Researcher: The target is a bacterial N-acetyltransferase, with this sequence: MKFEQAGNGYIAKNDKGDKVAEITYSPAGEKFVIADHTYVSKELEGQGIAGKILDHLVAEMDKQGKKIMPLCPYVVRKFEKEPEKYDFINYNKHK

The starting design is a 77-residue minibinder: SMREYERYLKKFIKKYKRIRSKLSEEQRKTAEEFIKLMKKLGKLEYLELIKRAISIKDNDFLILFLKAAIIAVKDEN

Structure prediction before any mutation:
Amino acid sequence: MKFEQAGNGYIAKNDKGDKVAEITYSPAGEKFVIADHTYVSKELEGQGIAGKILDHLVAEMDKQGKKIMPLCPYVVRKFEKEPEKYDFINYNKHK
Amino acid sequence: SMREYERYLKKFIKKYKRIRSKLSEEQRKTAEEFIKLMKKLGKLEYLELIKRAISIKDNDFLILFLKAAIIAVKDEN
Repeated sequence: MKFEQAGNGYIAKNDKGDKVAEITYSPAGEKFVIADHTYVSKELEGQGIAGKILDHLVAEMDKQGKKIMPLCPYVVRKFEKEPEKYDFINYNKHK
Repeated sequence: SMREYERYLKKFIKKYKRIRSKLSEEQRKTAEEFIKLMKKLGKLEYLELIKRAISIKDNDFLILFLKAAIIAVKDEN
């Protein structure tokens, strides 16, 4: 699945051009972003798409030297459940 | 642009005035602190925070967002 930048976020589209997944962030200065929204369409639920789009955001913020403050419920839960994978990027672990 | 910053900050202040009667005292303090900080600093890099704050419809989530934004802005300044 291919993720495209769309403003302050990344989206995936189906073959019809409909947005089927999205993660958005709010830039908060130079050091980090607030991950404020995650969406996956009902047709893609249960396929791990939210985790894949989160990992795309993580890779892109890491390239930019930025941390992620988790705010949307999905990102909060993933950072809590998988600290060994996400602590390096989690703003709350790097104050 | 700074014109855009000021326009969106005024828009958020108008939104706050419409919802403040539905907020707790602690939530009001959070929203007012955010407004004060955006007025004090006036930095274009925070425009997207203001735009997002305007777009959030759930008041409780809005306050959580503003708390995160305040932490972020204070950490940078």

How does it sit on the target?

Modeller: The structures and binding changes here are all computed predictions rather than experimental observations. The binder's third helix lies along the target loop around Ala28 and Gly29 and reaches target Asp36. Its fourth helix covers a largely hydrophobic target patch of Phe32, Ile34, Met69, Leu71 and Tyr91. Each candidate is compared with the baseline, the best design so far.

Researcher: Binder Phe61 rests on target Asp36 and Leu71, and binder Phe65 on target Ser26, Ile34 and Leu71. What happens to binding with phenylalanine 61 to arginine and phenylalanine 65 to serine?

Modeller: Predicted binding deteriorates sharply, and no reliable pose emerges. Exchanging both rings for polar side chains probably uncovers the hydrophobic patch.

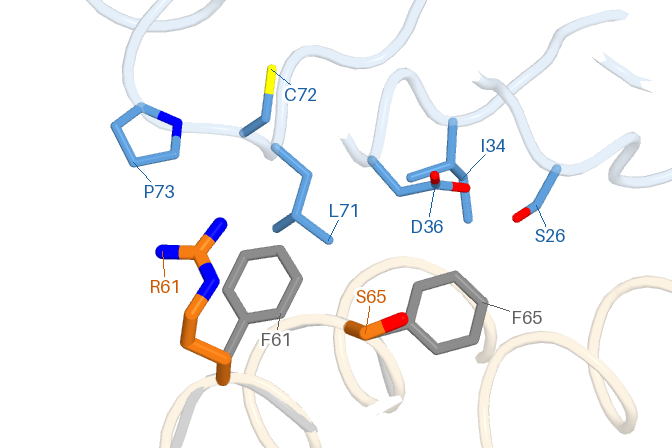
Phenylalanine 61 to arginine and phenylalanine 65 to serine, overlaid on the earlier pose, with old side chains gray, new ones orange and target residues, including Ile34 and Leu71, blue. These views use one predicted model apiece and draw its polar contacts as dashes; the description keeps to bonds found in a majority of the models.

Researcher: Binder Asp75 hydrogen-bonds to target Tyr91, while binder Glu76 touches target Gly29 and hydrogen-bonds to the target's Lys31 backbone. Would aspartate 75 to proline with glutamate 76 to arginine keep, gain or lose binding?

Modeller: It is expected to lose binding. Its placement is uncertain, but proline may disturb the helix, and arginine reverses a charge near target Lys31.

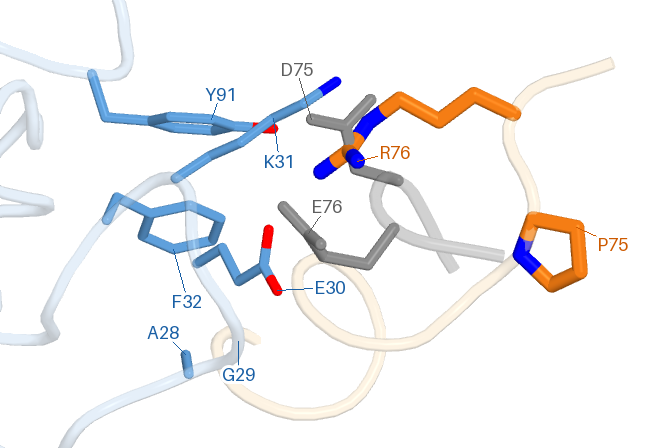
Aspartate 75 to proline and glutamate 76 to arginine, overlaid on the earlier pose near target Gly29, Lys31 and Tyr91.

Researcher: Binder Arg52 forms a salt bridge with target Asp36, and binder Ile71 meets target Met69 and Tyr91. Assume arginine 52 to serine and isoleucine 71 to phenylalanine. Does binding drop?

Modeller: Yes, it is predicted to drop steeply, leaving no dependable pose. Serine cannot keep the salt bridge, though the bulkier ring could also contribute.

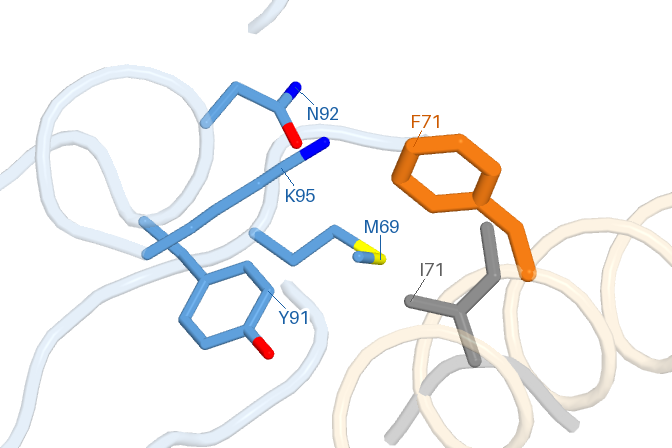
Isoleucine 71 to phenylalanine, beside target Met69, Tyr91 and Lys95.

Researcher: Are phenylalanine 61 to methionine and aspartate 75 to methionine bad news, given that the ring touches target Asp36 and Leu71 and the acid bonds to target Tyr91?

Modeller: Yes, predicted binding is weaker, and the contacts are unresolved. Flexible methionine may substitute poorly for a flat ring, a hydrogen-bonding acid, or both.

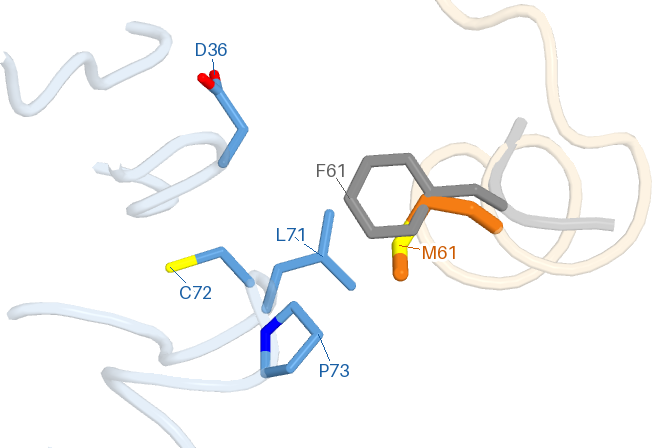
Phenylalanine 61 to methionine, beside target Asp36 and Leu71.

Researcher: Binder Ala68 sits against target Ile34 and Met69, and binder Ile71 against target Met69 and Tyr91. Does alanine 68 to leucine with isoleucine 71 to tyrosine enhance affinity?

Modeller: No, modelled affinity is comparable, so the baseline stays. Leucine adds target Leu71, while tyrosine trades target Met69 for Phe32. Target Lys31 gains a salt bridge to binder Asp75 but loses its backbone bond to binder Glu76, so gains and losses may cancel.

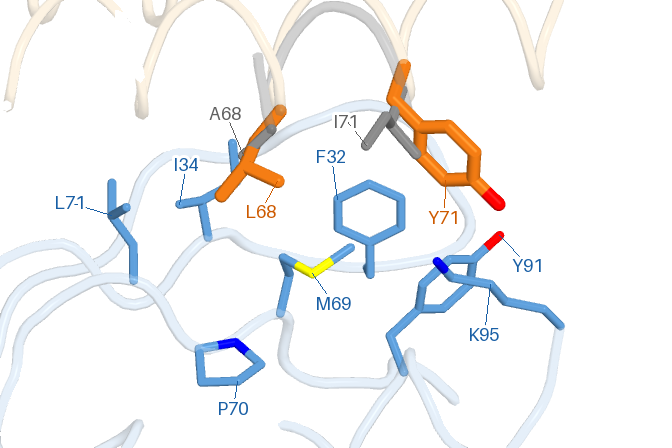
Alanine 68 to leucine and isoleucine 71 to tyrosine, among target Phe32, Ile34, Met69 and Tyr91.

Researcher: Binder Phe61 covers target Asp36 and Leu71, and binder Ala72 touches target Phe32. Does phenylalanine 61 to arginine with alanine 72 to serine strengthen binding?

Modeller: No, computed binding is much weaker, without a convincing pose. Both replacements put polar groups where hydrophobic contacts were, which probably makes burial costly.

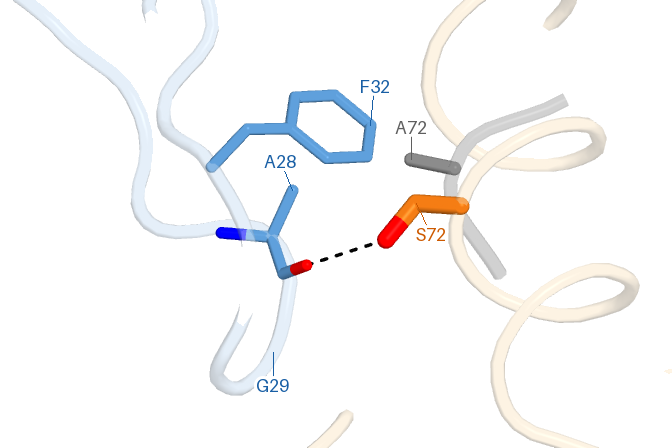
Alanine 72 to serine, near target Ala28, Gly29 and Phe32.

Researcher: Binder Glu45 touches target Gly29, and binder Phe65 covers target Ser26, Ile34 and Leu71. What happens with glutamate 45 to aspartate and phenylalanine 65 to methionine?

Modeller: Binding is predicted to deteriorate, and the arrangement becomes unclear. The shorter acid or the missing ring could be responsible.

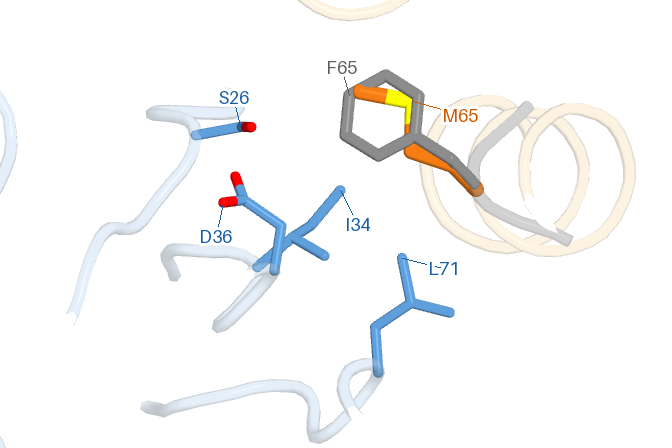
Phenylalanine 65 to methionine, facing target Ser26, Ile34 and Leu71.

Researcher: Take that same ring, along with binder Glu76, which meets target Gly29 and Lys31. Would phenylalanine 65 to leucine with glutamate 76 to leucine keep, gain or lose binding?

Modeller: A loss is expected, with no trustworthy pose. Leucine offers less surface than phenylalanine and lacks glutamate's hydrogen-bonding group, and either might matter.

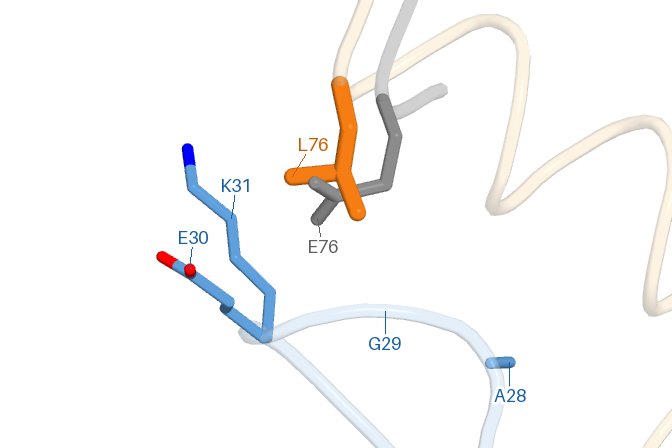
Glutamate 76 to leucine, beside target Gly29, Glu30 and Lys31.

Researcher: Assume aspartate 75 to threonine alone, where the binder hydrogen-bonds to target Tyr91. Does binding drop?

Modeller: No, it is predicted to stay level. Threonine keeps that bond, which may explain the tolerance. It also touches target Phe32, and binder Tyr46 settles on target Ala28, without evident benefit. The starting design remains the baseline.

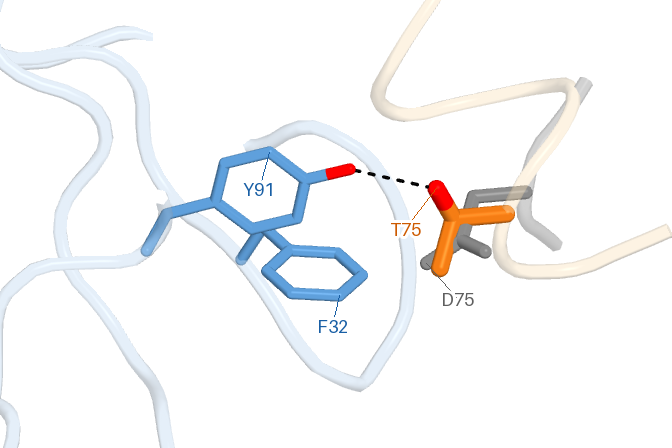
Aspartate 75 to threonine, with target Phe32 and Tyr91.

Researcher: Binder Ile71 contacts target Met69 and Tyr91, and binder Glu76 holds the target loop at Gly29 and Lys31. Is isoleucine 71 to tyrosine with glutamate 76 to tryptophan bad news?

Modeller: Yes, modelled binding falls, and the candidate cannot be placed reliably. This tyrosine is tolerated alongside binder Leu68, so suspicion leans toward the bulky tryptophan displacing the loop-binding acid.

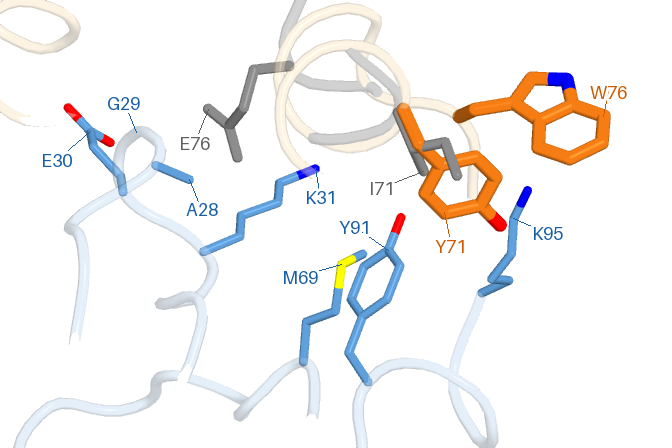
Isoleucine 71 to tyrosine and glutamate 76 to tryptophan, overlaid on the earlier pose near target Gly29, Lys31, Met69 and Tyr91.

Researcher: Binder Tyr46 grazes target Ala28 and Gly29, and binder Arg52 pairs with target Asp36. Does tyrosine 46 to serine with arginine 52 to isoleucine enhance affinity?

Modeller: No, predicted affinity is diminished. The pose is uncertain, but losing the positive charge opposite target Asp36 is a plausible cause.

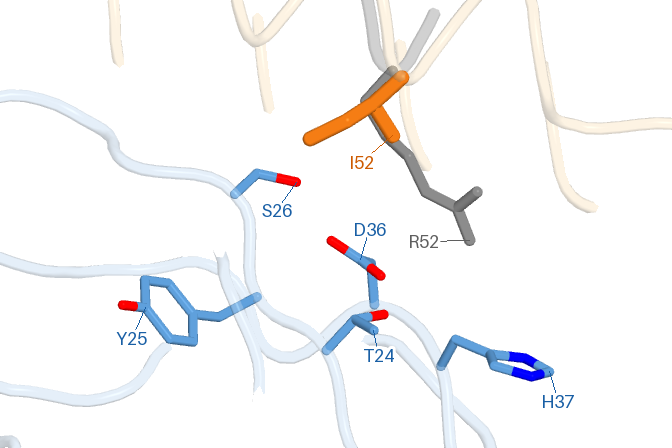
Arginine 52 to isoleucine, near target Ser26 and Asp36.

Researcher: Binder Leu64 only brushes target Leu71, and binder Asp75 bonds to target Tyr91. Does a candidate with leucine 64 to glutamate and aspartate 75 to glutamate bind more strongly?

Modeller: Yes, much more strongly in the prediction, and it becomes the baseline. Binder Glu64 stays peripheral, while binder Glu75 gives up the hydrogen bond and lies against target Phe32. Binder Tyr46, Ala72 and Glu76 gain contacts with target Ala28, Met69 and Phe32, respectively. The longer acid may seat the helix better, though the two replacements are not separated.

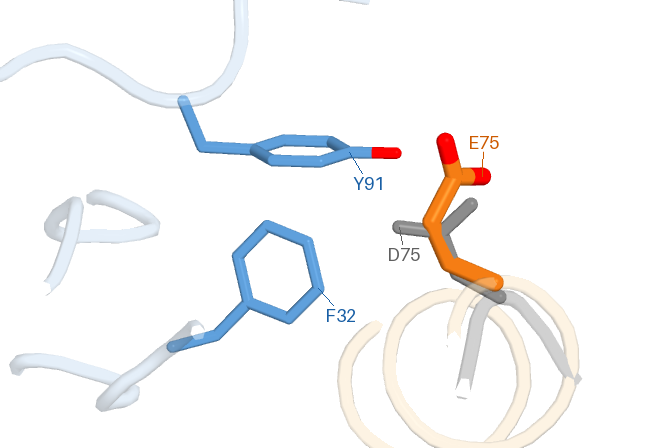
Aspartate 75 to glutamate, with target Phe32 and Tyr91.

Researcher: Binder Tyr46 now rests on target Ala28, and binder Glu75 on target Phe32. What happens with tyrosine 46 to lysine and glutamate 75 to threonine?

Modeller: Computed binding deteriorates. Threonine touches target Lys31 and bonds to target Tyr91, but the new lysine hardly reaches the loop. Binder Glu45, Glu48 and Leu49 also lose contacts, suggesting a loosened third helix.

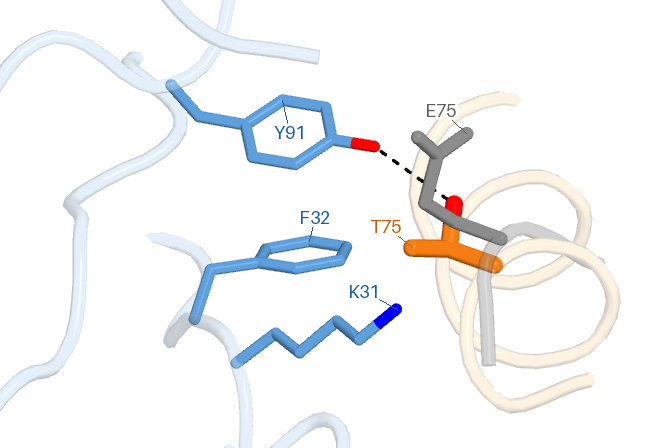
Glutamate 75 to threonine, near target Lys31, Phe32 and Tyr91.

Researcher: Binder Ala72 touches target Phe32 and Met69. Assume alanine 72 to valine. Does binding drop?

Modeller: No, it is predicted to rise, and valine joins the baseline. It keeps both contacts and reaches target Ile34 and Tyr91, so its extra methyl groups probably fill spare hydrophobic space.

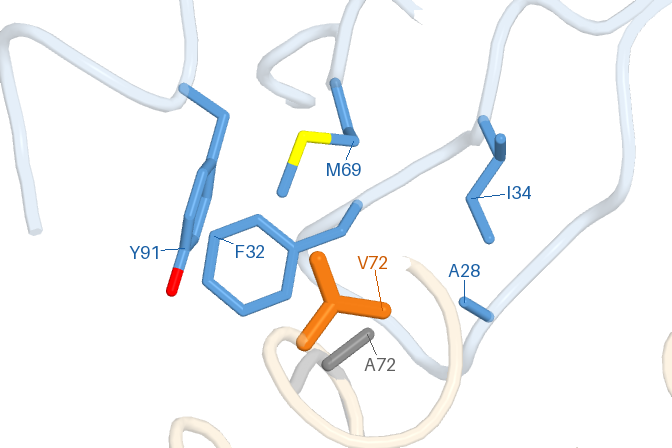
Alanine 72 to valine, among target Phe32, Ile34, Met69 and Tyr91.

Researcher: Binder Arg52 pairs with target Asp36, and binder Glu64 skims target Leu71. Is arginine 52 to lysine with glutamate 64 to leucine bad news?

Modeller: Neither good nor bad, by the prediction, so the baseline holds. Lysine preserves the salt bridge and leucine remains peripheral. This hints that the earlier large gain owes more to binder Glu75 than to Glu64.

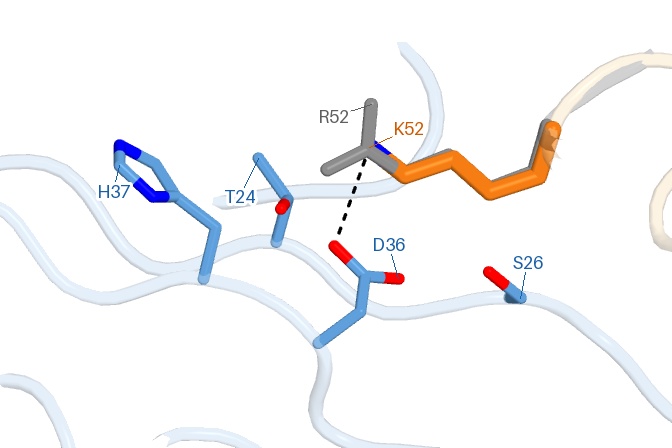
Arginine 52 to lysine, near target Ser26 and Asp36.

Researcher: Binder Ile71 and Val72 both touch target Met69 and Tyr91, and the valine also meets target Phe32 and Ile34. Would isoleucine 71 to glutamate with valine 72 to isoleucine keep, gain or lose binding?

Modeller: It is expected to lose heavily, with no settled pose. Isoleucine might overfill the valine's space, but this candidate alone cannot distinguish that from an effect of the new charge.

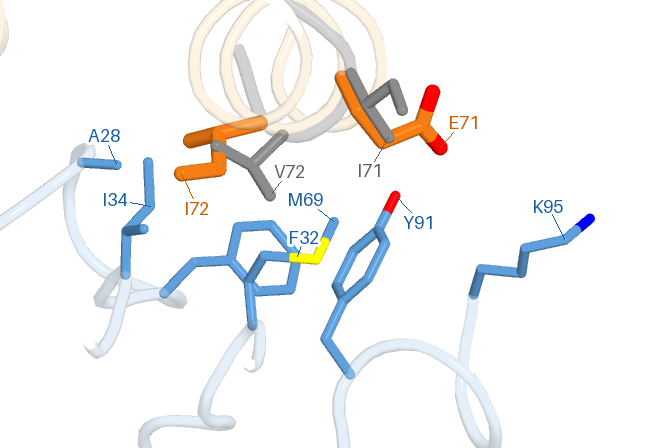
Isoleucine 71 to glutamate and valine 72 to isoleucine, overlaid on the earlier pose near target Phe32, Met69, Tyr91 and Lys95.

Researcher: The baseline still has Arg52 on target Asp36, and its Ile71 on target Met69 and Tyr91. Does arginine 52 to lysine with isoleucine 71 to glutamate enhance affinity?

Modeller: Yes, predicted affinity is enhanced, and both replacements carry forward. Lysine keeps its salt bridge, while glutamate retains isoleucine's contacts and adds a salt bridge to target Lys95, the likely source of the gain. That points to binder Ile72 as the previous candidate's problem.

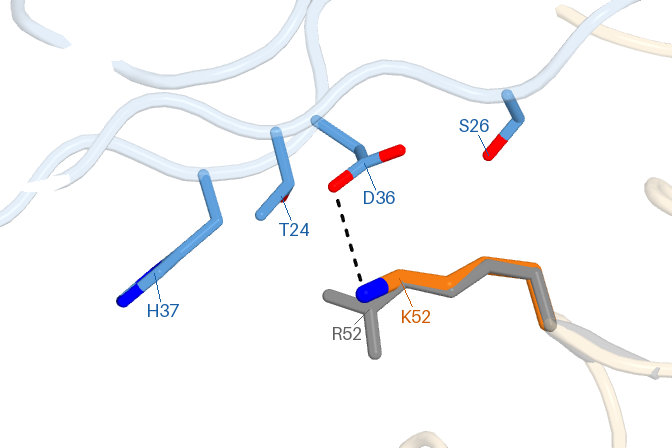
Arginine 52 to lysine, with target Thr24, Ser26, Asp36 and His37.

Researcher: Binder Ala69 makes only glancing contact with target Ile34. Does alanine 69 to isoleucine give stronger binding?

Modeller: No, modelled binding is far weaker. Isoleucine still scarcely meets target Ile34. Binder Leu49 and Val72 gain contacts, but binder Tyr46 leaves target Ala28, and binder Glu48 loses target Asn8 and Pro27. The added bulk may shift how the helices sit.

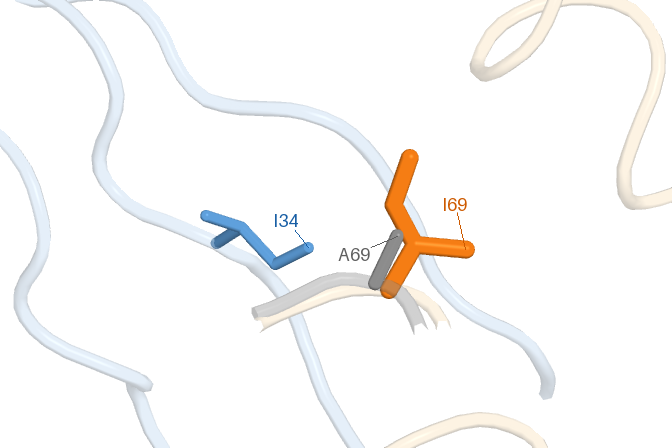
Alanine 69 to isoleucine, beside target Ile34.

Researcher: Which design is best overall?

Modeller: The one carrying Lys52, Glu64, Glu71, Val72 and Glu75. It has a confidently modelled interface and is predicted to bind far better than the start.

Its sequence is: SMREYERYLKKFIKKYKRIRSKLSEEQRKTAEEFIKLMKKLGKLEYLELIKKAISIKDNDFLIEFLKAAIEVVKEEN

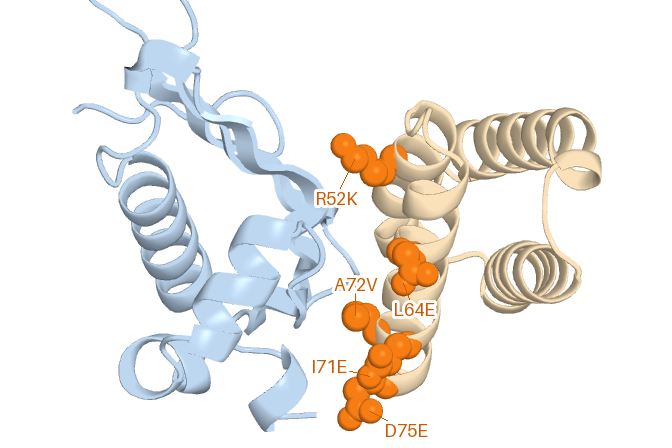
The whole final complex, with the target pale blue, the binder pale orange and side chains that differ from the start as orange spheres.

Researcher: What does this target want from a binder?

Modeller: The predictions favor a hydrophobic centre with charged edges. In the centre, binder Phe61 and Phe65 cover target Leu71, with the latter and binder Ala68 over target Ile34. Binder Val72 fits against target Phe32, Met69 and Tyr91, apparently better than a smaller or larger side chain.

At the edges, they favor lysine or arginine at binder position 52 for target Asp36, and glutamates at binder positions 71, 75 and 76 for the target's Lys95, Phe32 and loop backbone, respectively. Binder Glu45, Tyr46, Glu48 and Leu49 hold the target stretch from Pro27 to Gly29, while binder position 64 seems permissive.

They argue against bulk at binder position 69. Candidates that replace either central phenylalanine, remove the charge at 52 or give up binder Glu76 also fare worse, though that evidence always comes from paired replacements.